Fitting an antibody to an acidic site on a DUF7661 protein

How can a binder grip oily side chains that sit among negative charges? This site on a DUF7661 domain-containing protein from Oxalobacteraceae mixes the two. Hydrophobic groups favor burial, whereas carboxylates are costly to remove from water unless they receive a polar partner.

Target sequence: MPAIKFNVFGRLVQVVHTAEGWRSYYPGADGKRRPASFIIPDFIEEDELVQYLGDLFHESASPGNPEVLRLD

Starting antibody Fv: VH: EVQLQQSGGELAKPGASVKMSCKSSGYDFTLEIIHWAKQAAGAGLEWIGYIFLPIDKIAYNAAFKGKATLAADKSSSTAYMAAAALTSEDSAVYYCARQVTSPLDYWGQGTTLTVSS VL: DVLMTQAPLTLPVSLGDQASISCRSSQALLRSNGETLLEWYLQKPGQSPALLIYKVSRRYSGVPDRFSGSGSGTDFTLKISRVEAEDLGVYYCFQQSRNSATFGGGTKLEIK

Folding the sequences together gives this model.
Amino acid sequence: MPAIKFNVFGRLVQVVHTAEGWRSYYPGADGKRRPASFIIPDFIEEDELVQYLGDLFHESASPGNPEVLRLD
Amino acid sequence: EVQLQQSGGELAKPGASVKMSCKSSGYDFTLEIIHWAKQAAGAGLEWIGYIFLPIDKIAYNAAFKGKATLAADKSSSTAYMAAAALTSEDSAVYYCARQVTSPLDYWGQGTTLTVSS
Amino acid sequence: DVLMTQAPLTLPVSLGDQASISCRSSQALLRSNGETLLEWYLQKPGQSPALLIYKVSRRYSGVPDRFSGSGSGTDFTLKISRVEAEDLGVYYCFQQSRNSATFGGGTKLEIK
């Protein structure tokens, strides 16, 4: 399953749709991605992920990183 | 084990208000979505709304906008539902249920509200 | 809002019979990612509702394999291959989206 990539207020996030729902990851410097602890409910559509990640992490916004961007 | 413990039954007069609670334990309440449903005597389940704790979002069934108010207290892991301007049509068992990613996998035992005439 | 219509409203059976319960939605439940979030709940007499099936056909932990769910689009079915006494009660289908959710009207499974 190809990952959907995001820049979440400056932090890189990958999201994969699986048979068990959404899985989220932080990419690591060693080339391995690690499971993220945050939850994406199954009713969140792919085109709603930017808004959801923005709502979830809104306290991480800064002038230099003011938004969530889909990178692919 | 996840448990949802609801507050005790309520007897109210027409025109009054009520606030009932749903205490979640056994998981991280701040990652949960708490749903509420109404079941009048002899009737089916009717969805009232939810409180989506991770993003502090509340959604309501249009039929319950203005009737029901949802809230939560994260420090006590407790969700609340309040109802105002009570009539006999508000008499029902009210359930809370929780969701993390998908289904409503745990349900409270229900709170019975009786609105007398 | 999405309306969920169940049939029949009451389903009398003998123990050991096969039972089939229909749930129809007023609009397609297929999401952009190919998922369908359609669930079935059983409320036994005097109890709270309990999850049976999620994502149309997946049995929740501890649910016997005599329960099966199927369907797509607007038409969904719950089947019980051989009804047992503990299966009696009211069955509800349920759908949700980001902003709303709907229970079906319920189907009461009872002994003839």

Antibody residues are marked HC (heavy chain) or LC (light chain) and numbered sequentially along each chain; unmarked residues belong to the target. All structures and changes in binding here come from computation, not experiment.

A target loop presents I39, P41 and F43 alongside the acids D42 and E45. Helices contribute E46, E48, Y52, D55 and L56, while H17 and W22 lie on strands. At the outset, the heavy chain covers much of the hydrophobic surface, and the light chain supplies most of the polar contacts. Each design edits the running best, initially this starting antibody.

1. What follows from HC Q99Y in CDR-H3 and LC S97L in CDR-L3? Prediction: the design ranks lower. HC Y99 rests against F43 as the glutamine does, while LC L97 gives up the serine's marginal contact there. HC S102 also loses its hydrogen bond and packing with D42, so the added bulk may disturb a useful polar contact.

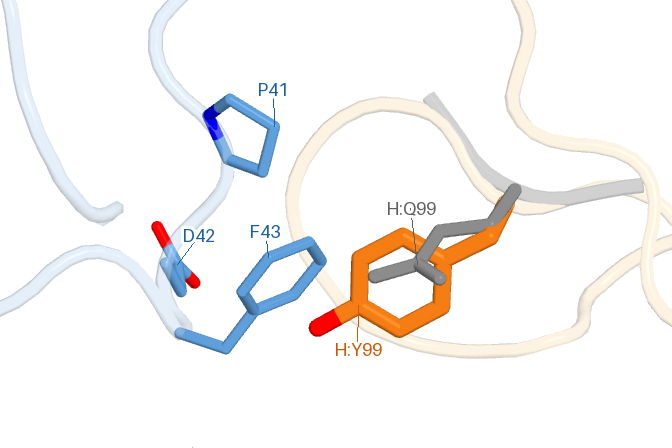
HC Q99Y near target P41, D42 and F43, with the old side chain gray, the new one orange and target residues blue. Here and below, any dashes link polar atoms that lie close in one sampled model; the text counts only contacts that most of the models share.

2. How does the antibody fare with HC Y27S, HC Y50R and LC S32T? Prediction: affinity is lower. LC T32 preserves the serine's hydrogen bonds to E45, but HC S27 no longer grazes I39. HC R50 lies more closely against F43 than the tyrosine, and LC Q96 leaves that ring. Placing a charge beside this hydrophobic group may be costly.

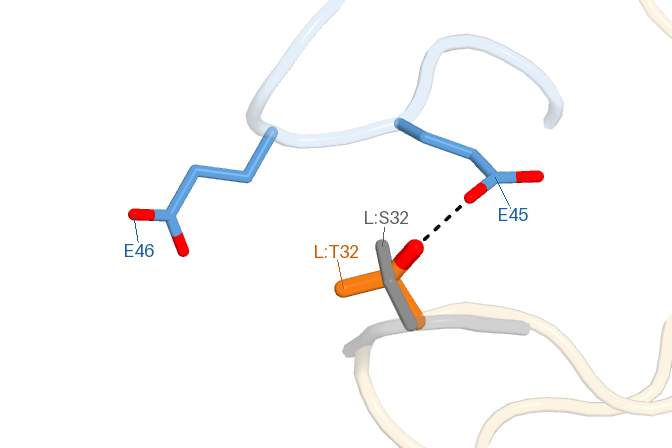
LC S32T with target E45 and E46.

3. Suppose glutamate enters twice, through HC F52E and LC R31E? Prediction: this ranks far lower, and no reliable binding pose emerges. In the running best, HC F52 nestles against P41, F43 and Y52. LC R31 touches F43, hydrogen-bonds to its backbone and forms a salt bridge with E45. The edits plausibly put one acid in an oily patch and another beside a like charge.

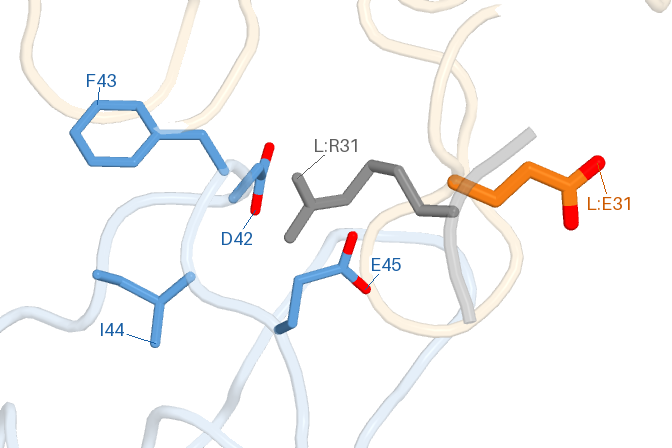
LC R31E laid onto the earlier design's pose, with target D42, F43, I44 and E45.

4. What about HC Y27V, LC R31V and LC R98I? Prediction: affinity is lower. The salt bridges from LC R31 to E45 and LC R98 to E48 disappear, although LC I98 still meets F43. HC V27 loses a faint contact with I39, and LC S32 trades its hydrogen bonds with E45 for one to the D42 backbone. New packing by LC L30 on F43 and E45 apparently cannot compensate.

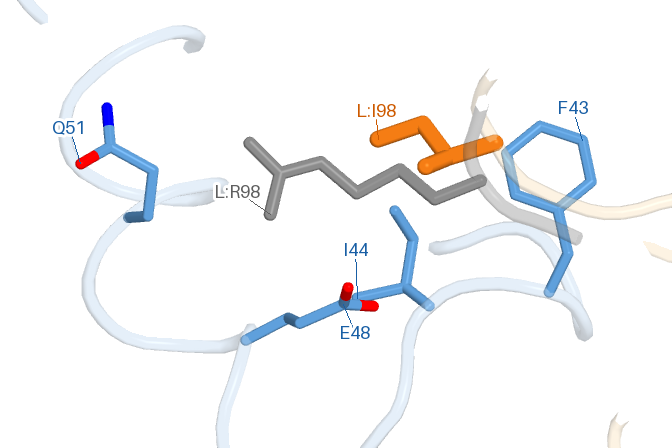
LC R98I with target F43, I44, E48 and Q51.

5. Where do HC I55V in CDR-H2 and LC S97A leave us? Prediction: the design ranks lower. HC V55 still reaches Y52, D55 and L56, and LC A97 skims F43 like the serine. Elsewhere, LC Q96 leaves F43 and LC R98 switches its salt bridge from E48 to D55. These shifts may matter, but the edited residues' own contacts offer little explanation.

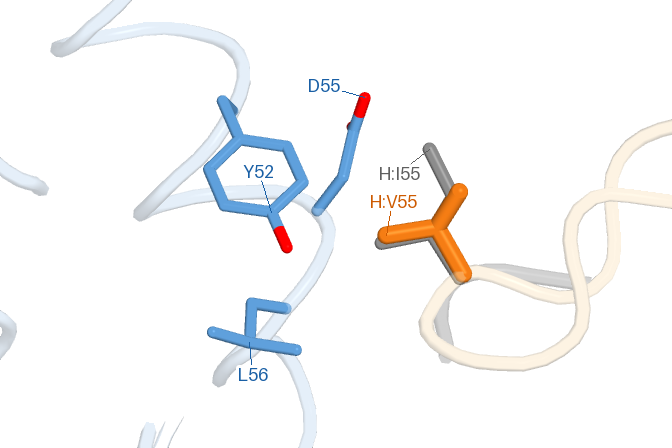
HC I55V with target Y52, D55 and L56.

6. What happens when CDR-H3 receives HC T101Y and HC S102K? Prediction: affinity is lower. HC Y101 reaches R23 and I39 but loses the backbone hydrogen bond to D42. HC K102 makes no lasting contact, whereas the serine hydrogen-bonds to D42. LC R31 also loses its salt bridge, and LC R98 turns from E48 to D55. A positive charge seems of little use unless it is positioned to meet the acid.

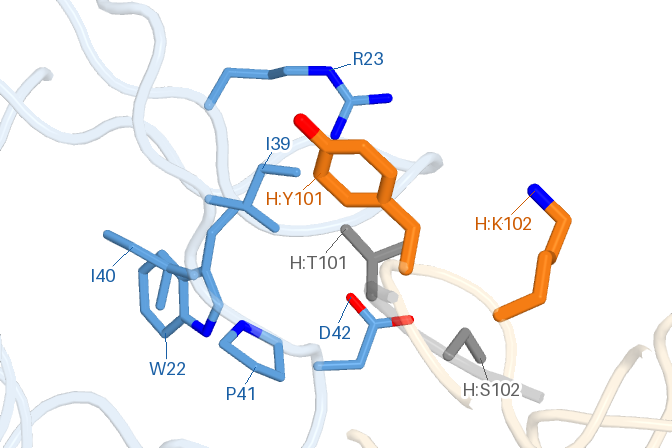
HC T101Y and HC S102K with target W22, R23, I39, I40, P41 and D42.

7. How do HC I55F, HC T101S and LC R98N compare? Prediction: together they rank far lower. HC F55 touches the same helix residues as the isoleucine. HC S101 adds a hydrogen bond to D42, but HC S102 loses its own. LC N98 stays against F43 and E48 without the salt bridge. Lost charge pairing and an awkward aromatic fit are both possible causes.

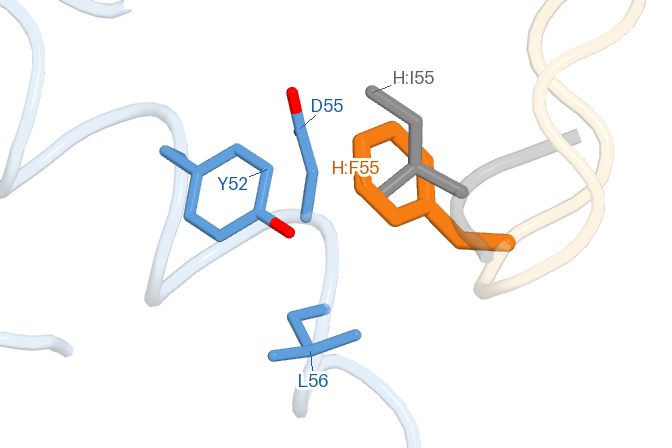
HC I55F with target Y52, D55 and L56.

8. What does LC N33T do in CDR-L1? Prediction: it ranks higher and becomes the running best. The asparagine touches and hydrogen-bonds to H17; the threonine gives up that bond but fits against both H17 and W22. Neighboring LC S32 gains a hydrogen bond to the E46 backbone. This isolated edit suggests that a compact, branched side chain suits these rings.

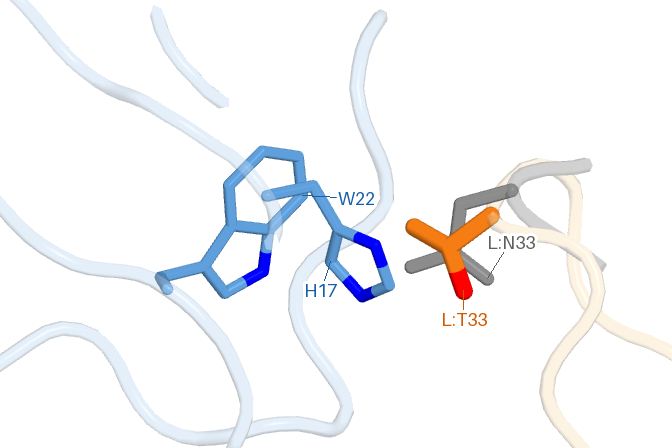
LC N33T with target H17 and W22.

9. And if the only further edit is LC R31S? Prediction: affinity is far lower. Serine scarcely reaches E45, forfeiting the arginine's salt bridge and its packing and backbone hydrogen bond at F43. LC E35 also loses its hydrogen bond to H17, and LC Q96 leaves F43. Such a short side chain probably leaves too much surface uncovered.

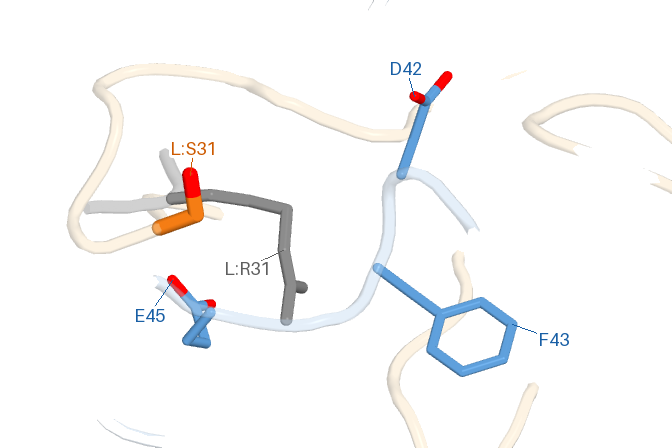
LC R31S with target D42, F43 and E45.

10. What comes of HC Y50R, LC R31Y and LC R58L? Prediction: the design ranks far lower, with its placement on the target uncertain. The edits remove the contacts of LC R31, along with those of LC R58 in CDR-L2, which hydrogen-bonds to the A19 backbone and pairs with E20. HC R50 again introduces charge near F43. Any of these could contribute.

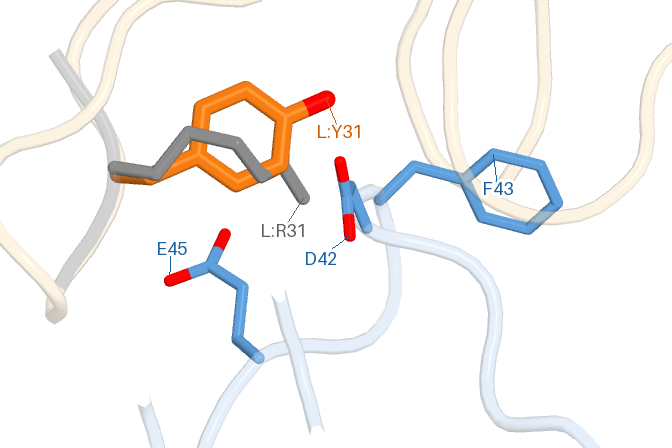
LC R31Y with target D42, F43 and E45.

11. Where do HC I33K, HC V100L and LC R31H land? Prediction: affinity is far lower, and no dependable pose is found. In the running best, HC I33 covers P41 and F43, while HC V100 meets I39. Lysine may bring an unpaired charge into that hydrophobic patch, and histidine is unlikely to reproduce the reach of LC R31.

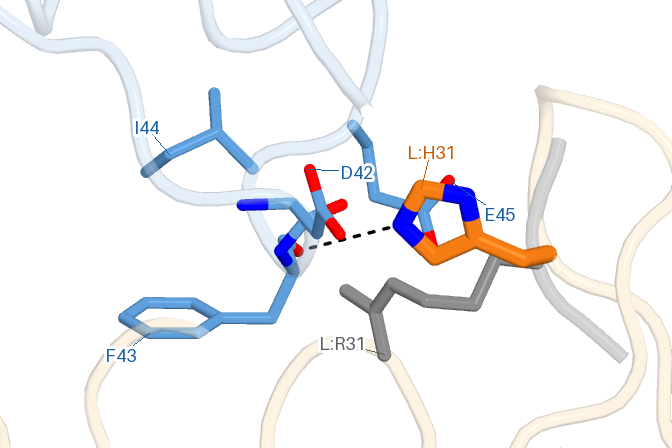
LC R31H with target D42, F43, I44 and E45.

12. How does HC I55F fare alongside LC S32D? Prediction: the pair ranks far lower and leaves the binding mode unresolved. LC S32 hydrogen-bonds to E45 and the E46 backbone, so aspartate would face an acidic stretch and likely be repelled. HC F55 may also crowd the helix at Y52 and L56, but it is never tested alone.

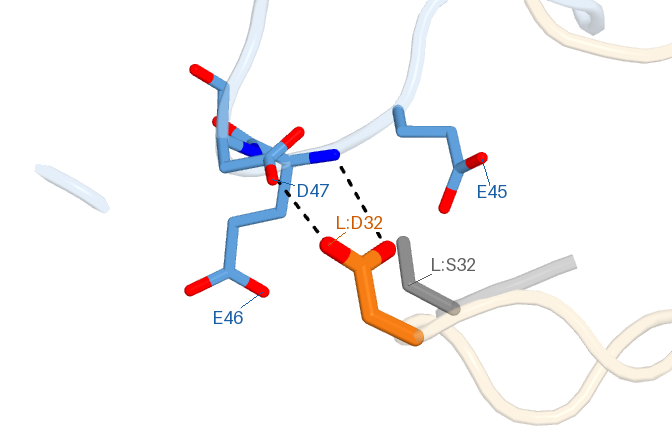
LC S32D with target E45, E46 and D47.

13. What is the effect of LC R31K with LC L37R? Prediction: affinity is far lower, with no trustworthy pose. Lysine retains the charge facing E45 but has different hydrogen-bonding geometry. Arginine replaces a leucine tucked against D42 and F43. Even on an acidic target, extra positive charge may not repay the loss of close packing.

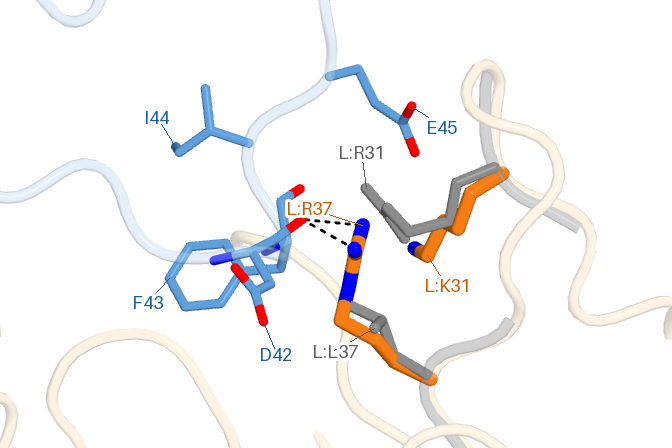
LC R31K and LC L37R with target D42, F43, I44 and E45.

14. What about LC R31L with LC S97N? Prediction: this design ranks higher, and both edits carry forward. LC L31 lies against E45 without the arginine's salt bridge or F43 contacts, while LC N97 only brushes F43, like the serine. HC Y50 now packs against F43 and LC K55 against D42, though HC Q99 and LC Q96 loosen from F43 and LC S32 loses its bond to E46. The contacts do not clearly explain the gain, and neither edit can take sole credit. Still, the E45 salt bridge appears dispensable in this combination.

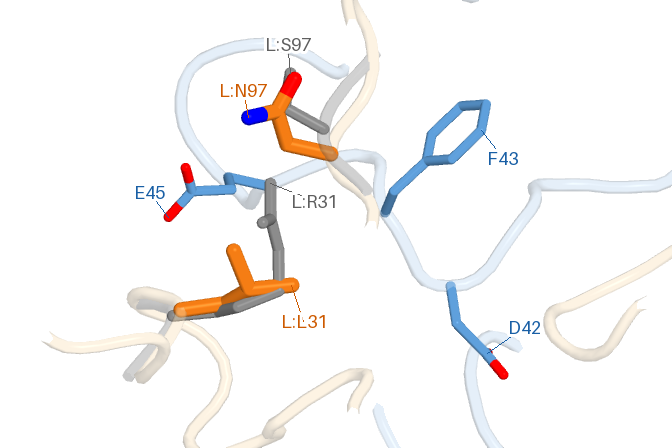
LC R31L and LC S97N with target D42, F43 and E45.

15. How do HC Q99M, LC E35D and LC Q96V change matters? Prediction: affinity is higher, making this the running best. HC M99 and LC V96 settle against F43, which the glutamines only graze. LC D35 exchanges packing on H17 for a hydrogen bond, although it sits near the like charge of D42, and LC K55 loses its packing there. Better hydrophobic enclosure of F43 is a plausible reason, but the edits are not separated.

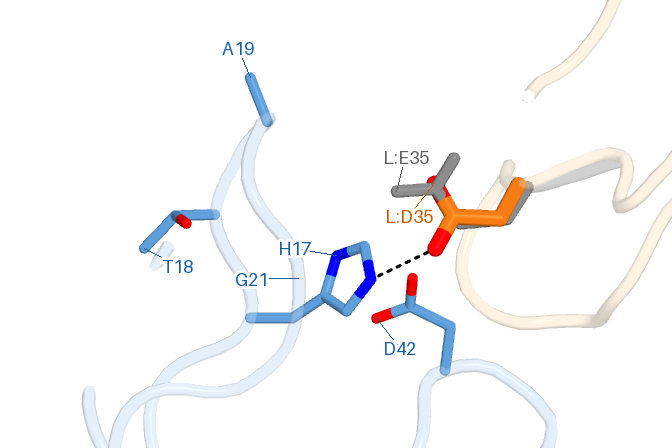
LC E35D with target H17, T18, A19, G21 and D42.

16. What results from LC L31S, LC D35N and LC R98W? Prediction: the design ranks lower. LC N35 keeps the hydrogen bond to H17 and removes the charge clash with D42. LC W98 spreads over I44, E48, Q51 and Y52, but gives up F43 and the E48 salt bridge. LC S31 retreats from E45. These losses seem to outweigh the broader packing and new hydrogen bonds from LC S32 and LC T33.

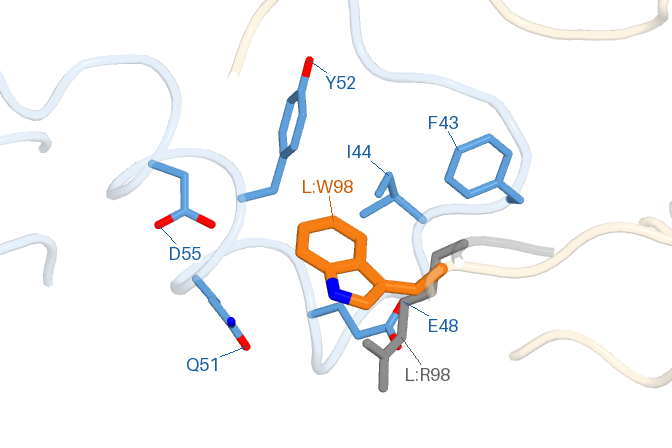
LC R98W with target F43, I44, E48, Q51, Y52 and D55.

17. How does the antibody respond to HC L31F, LC D35S and LC V96Y? Prediction: affinity is lower. HC F31 and LC Y96 meet the same partners as before, I39 and F43 respectively, but HC M99 loses F43, perhaps through crowding. LC S35 barely reaches H17 and drops the hydrogen bond, so relief from the D42 charge comes at a price.

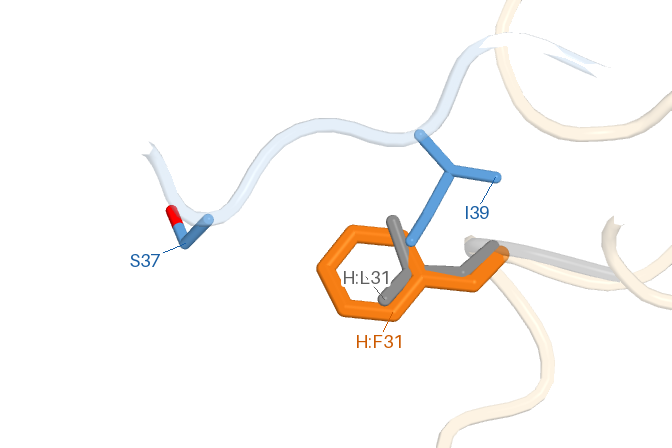
HC L31F with target S37 and I39.

18. What happens with HC I33Y and HC V100F? Prediction: the design ranks far lower, and its pose cannot be assigned with confidence. The isoleucine fits against P41 and F43, and the valine against I39. Aromatic rings in their place may be too bulky for this stretch of the loop.

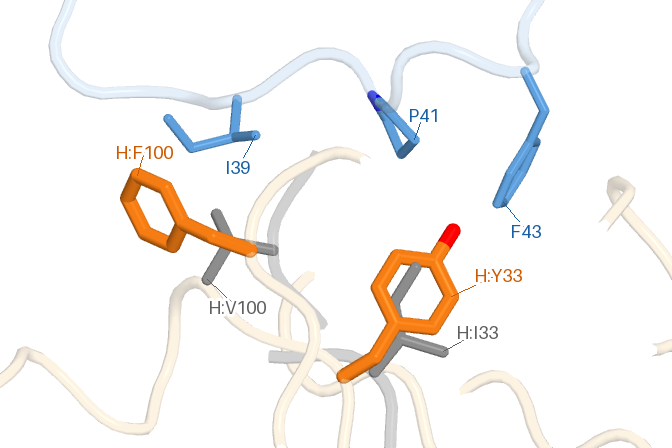
HC I33Y and HC V100F with target I39, P41 and F43.

The overall best is design 15, which carries HC Q99M and LC R31L, LC N33T, LC E35D, LC Q96V and LC S97N. Its predicted affinity is far higher than that of the starting antibody, and its interface is modelled with confidence.

Its sequence: VH: EVQLQQSGGELAKPGASVKMSCKSSGYDFTLEIIHWAKQAAGAGLEWIGYIFLPIDKIAYNAAFKGKATLAADKSSSTAYMAAAALTSEDSAVYYCARMVTSPLDYWGQGTTLTVSS VL: DVLMTQAPLTLPVSLGDQASISCRSSQALLLSTGDTLLEWYLQKPGQSPALLIYKVSRRYSGVPDRFSGSGSGTDFTLKISRVEAEDLGVYYCFQVNRNSATFGGGTKLEIK

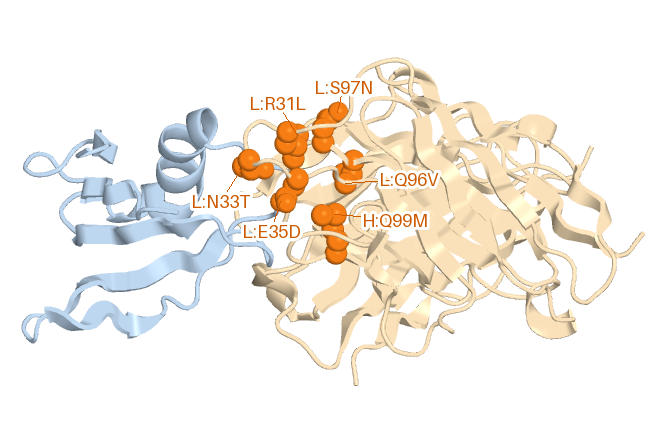
The whole final complex, with the target pale blue, the antibody pale orange and side chains that differ from the start as orange spheres.

What, then, does this target want? The predictions favor a close hydrophobic fit around F43, provided by HC I33, HC F52, HC M99, LC L37 and LC V96. Aliphatic HC L31 and HC V100 cover I39, and HC I55 meets the helix at Y52 and L56. Compact LC T33 against H17 and W22 is the only gain traced to a single edit.

Around this core, they favor well-placed polar partners: the HC T101 backbone, HC S102 and LC K55 for D42, the LC S32 hydroxyl for E45, and LC D35 for H17. Arginines at LC 58 and LC 98 pair with E20 and E48. At LC 31, arginine, or leucine together with LC N97, is preferred to serine.

The predictions disfavor charges in the hydrophobic core, new acids facing E45, larger aromatics in place of fitted aliphatic residues, and loss of the hydrogen bonds to D42. Most of this evidence comes from combined edits, so it supports the overall pattern more firmly than any single substitution.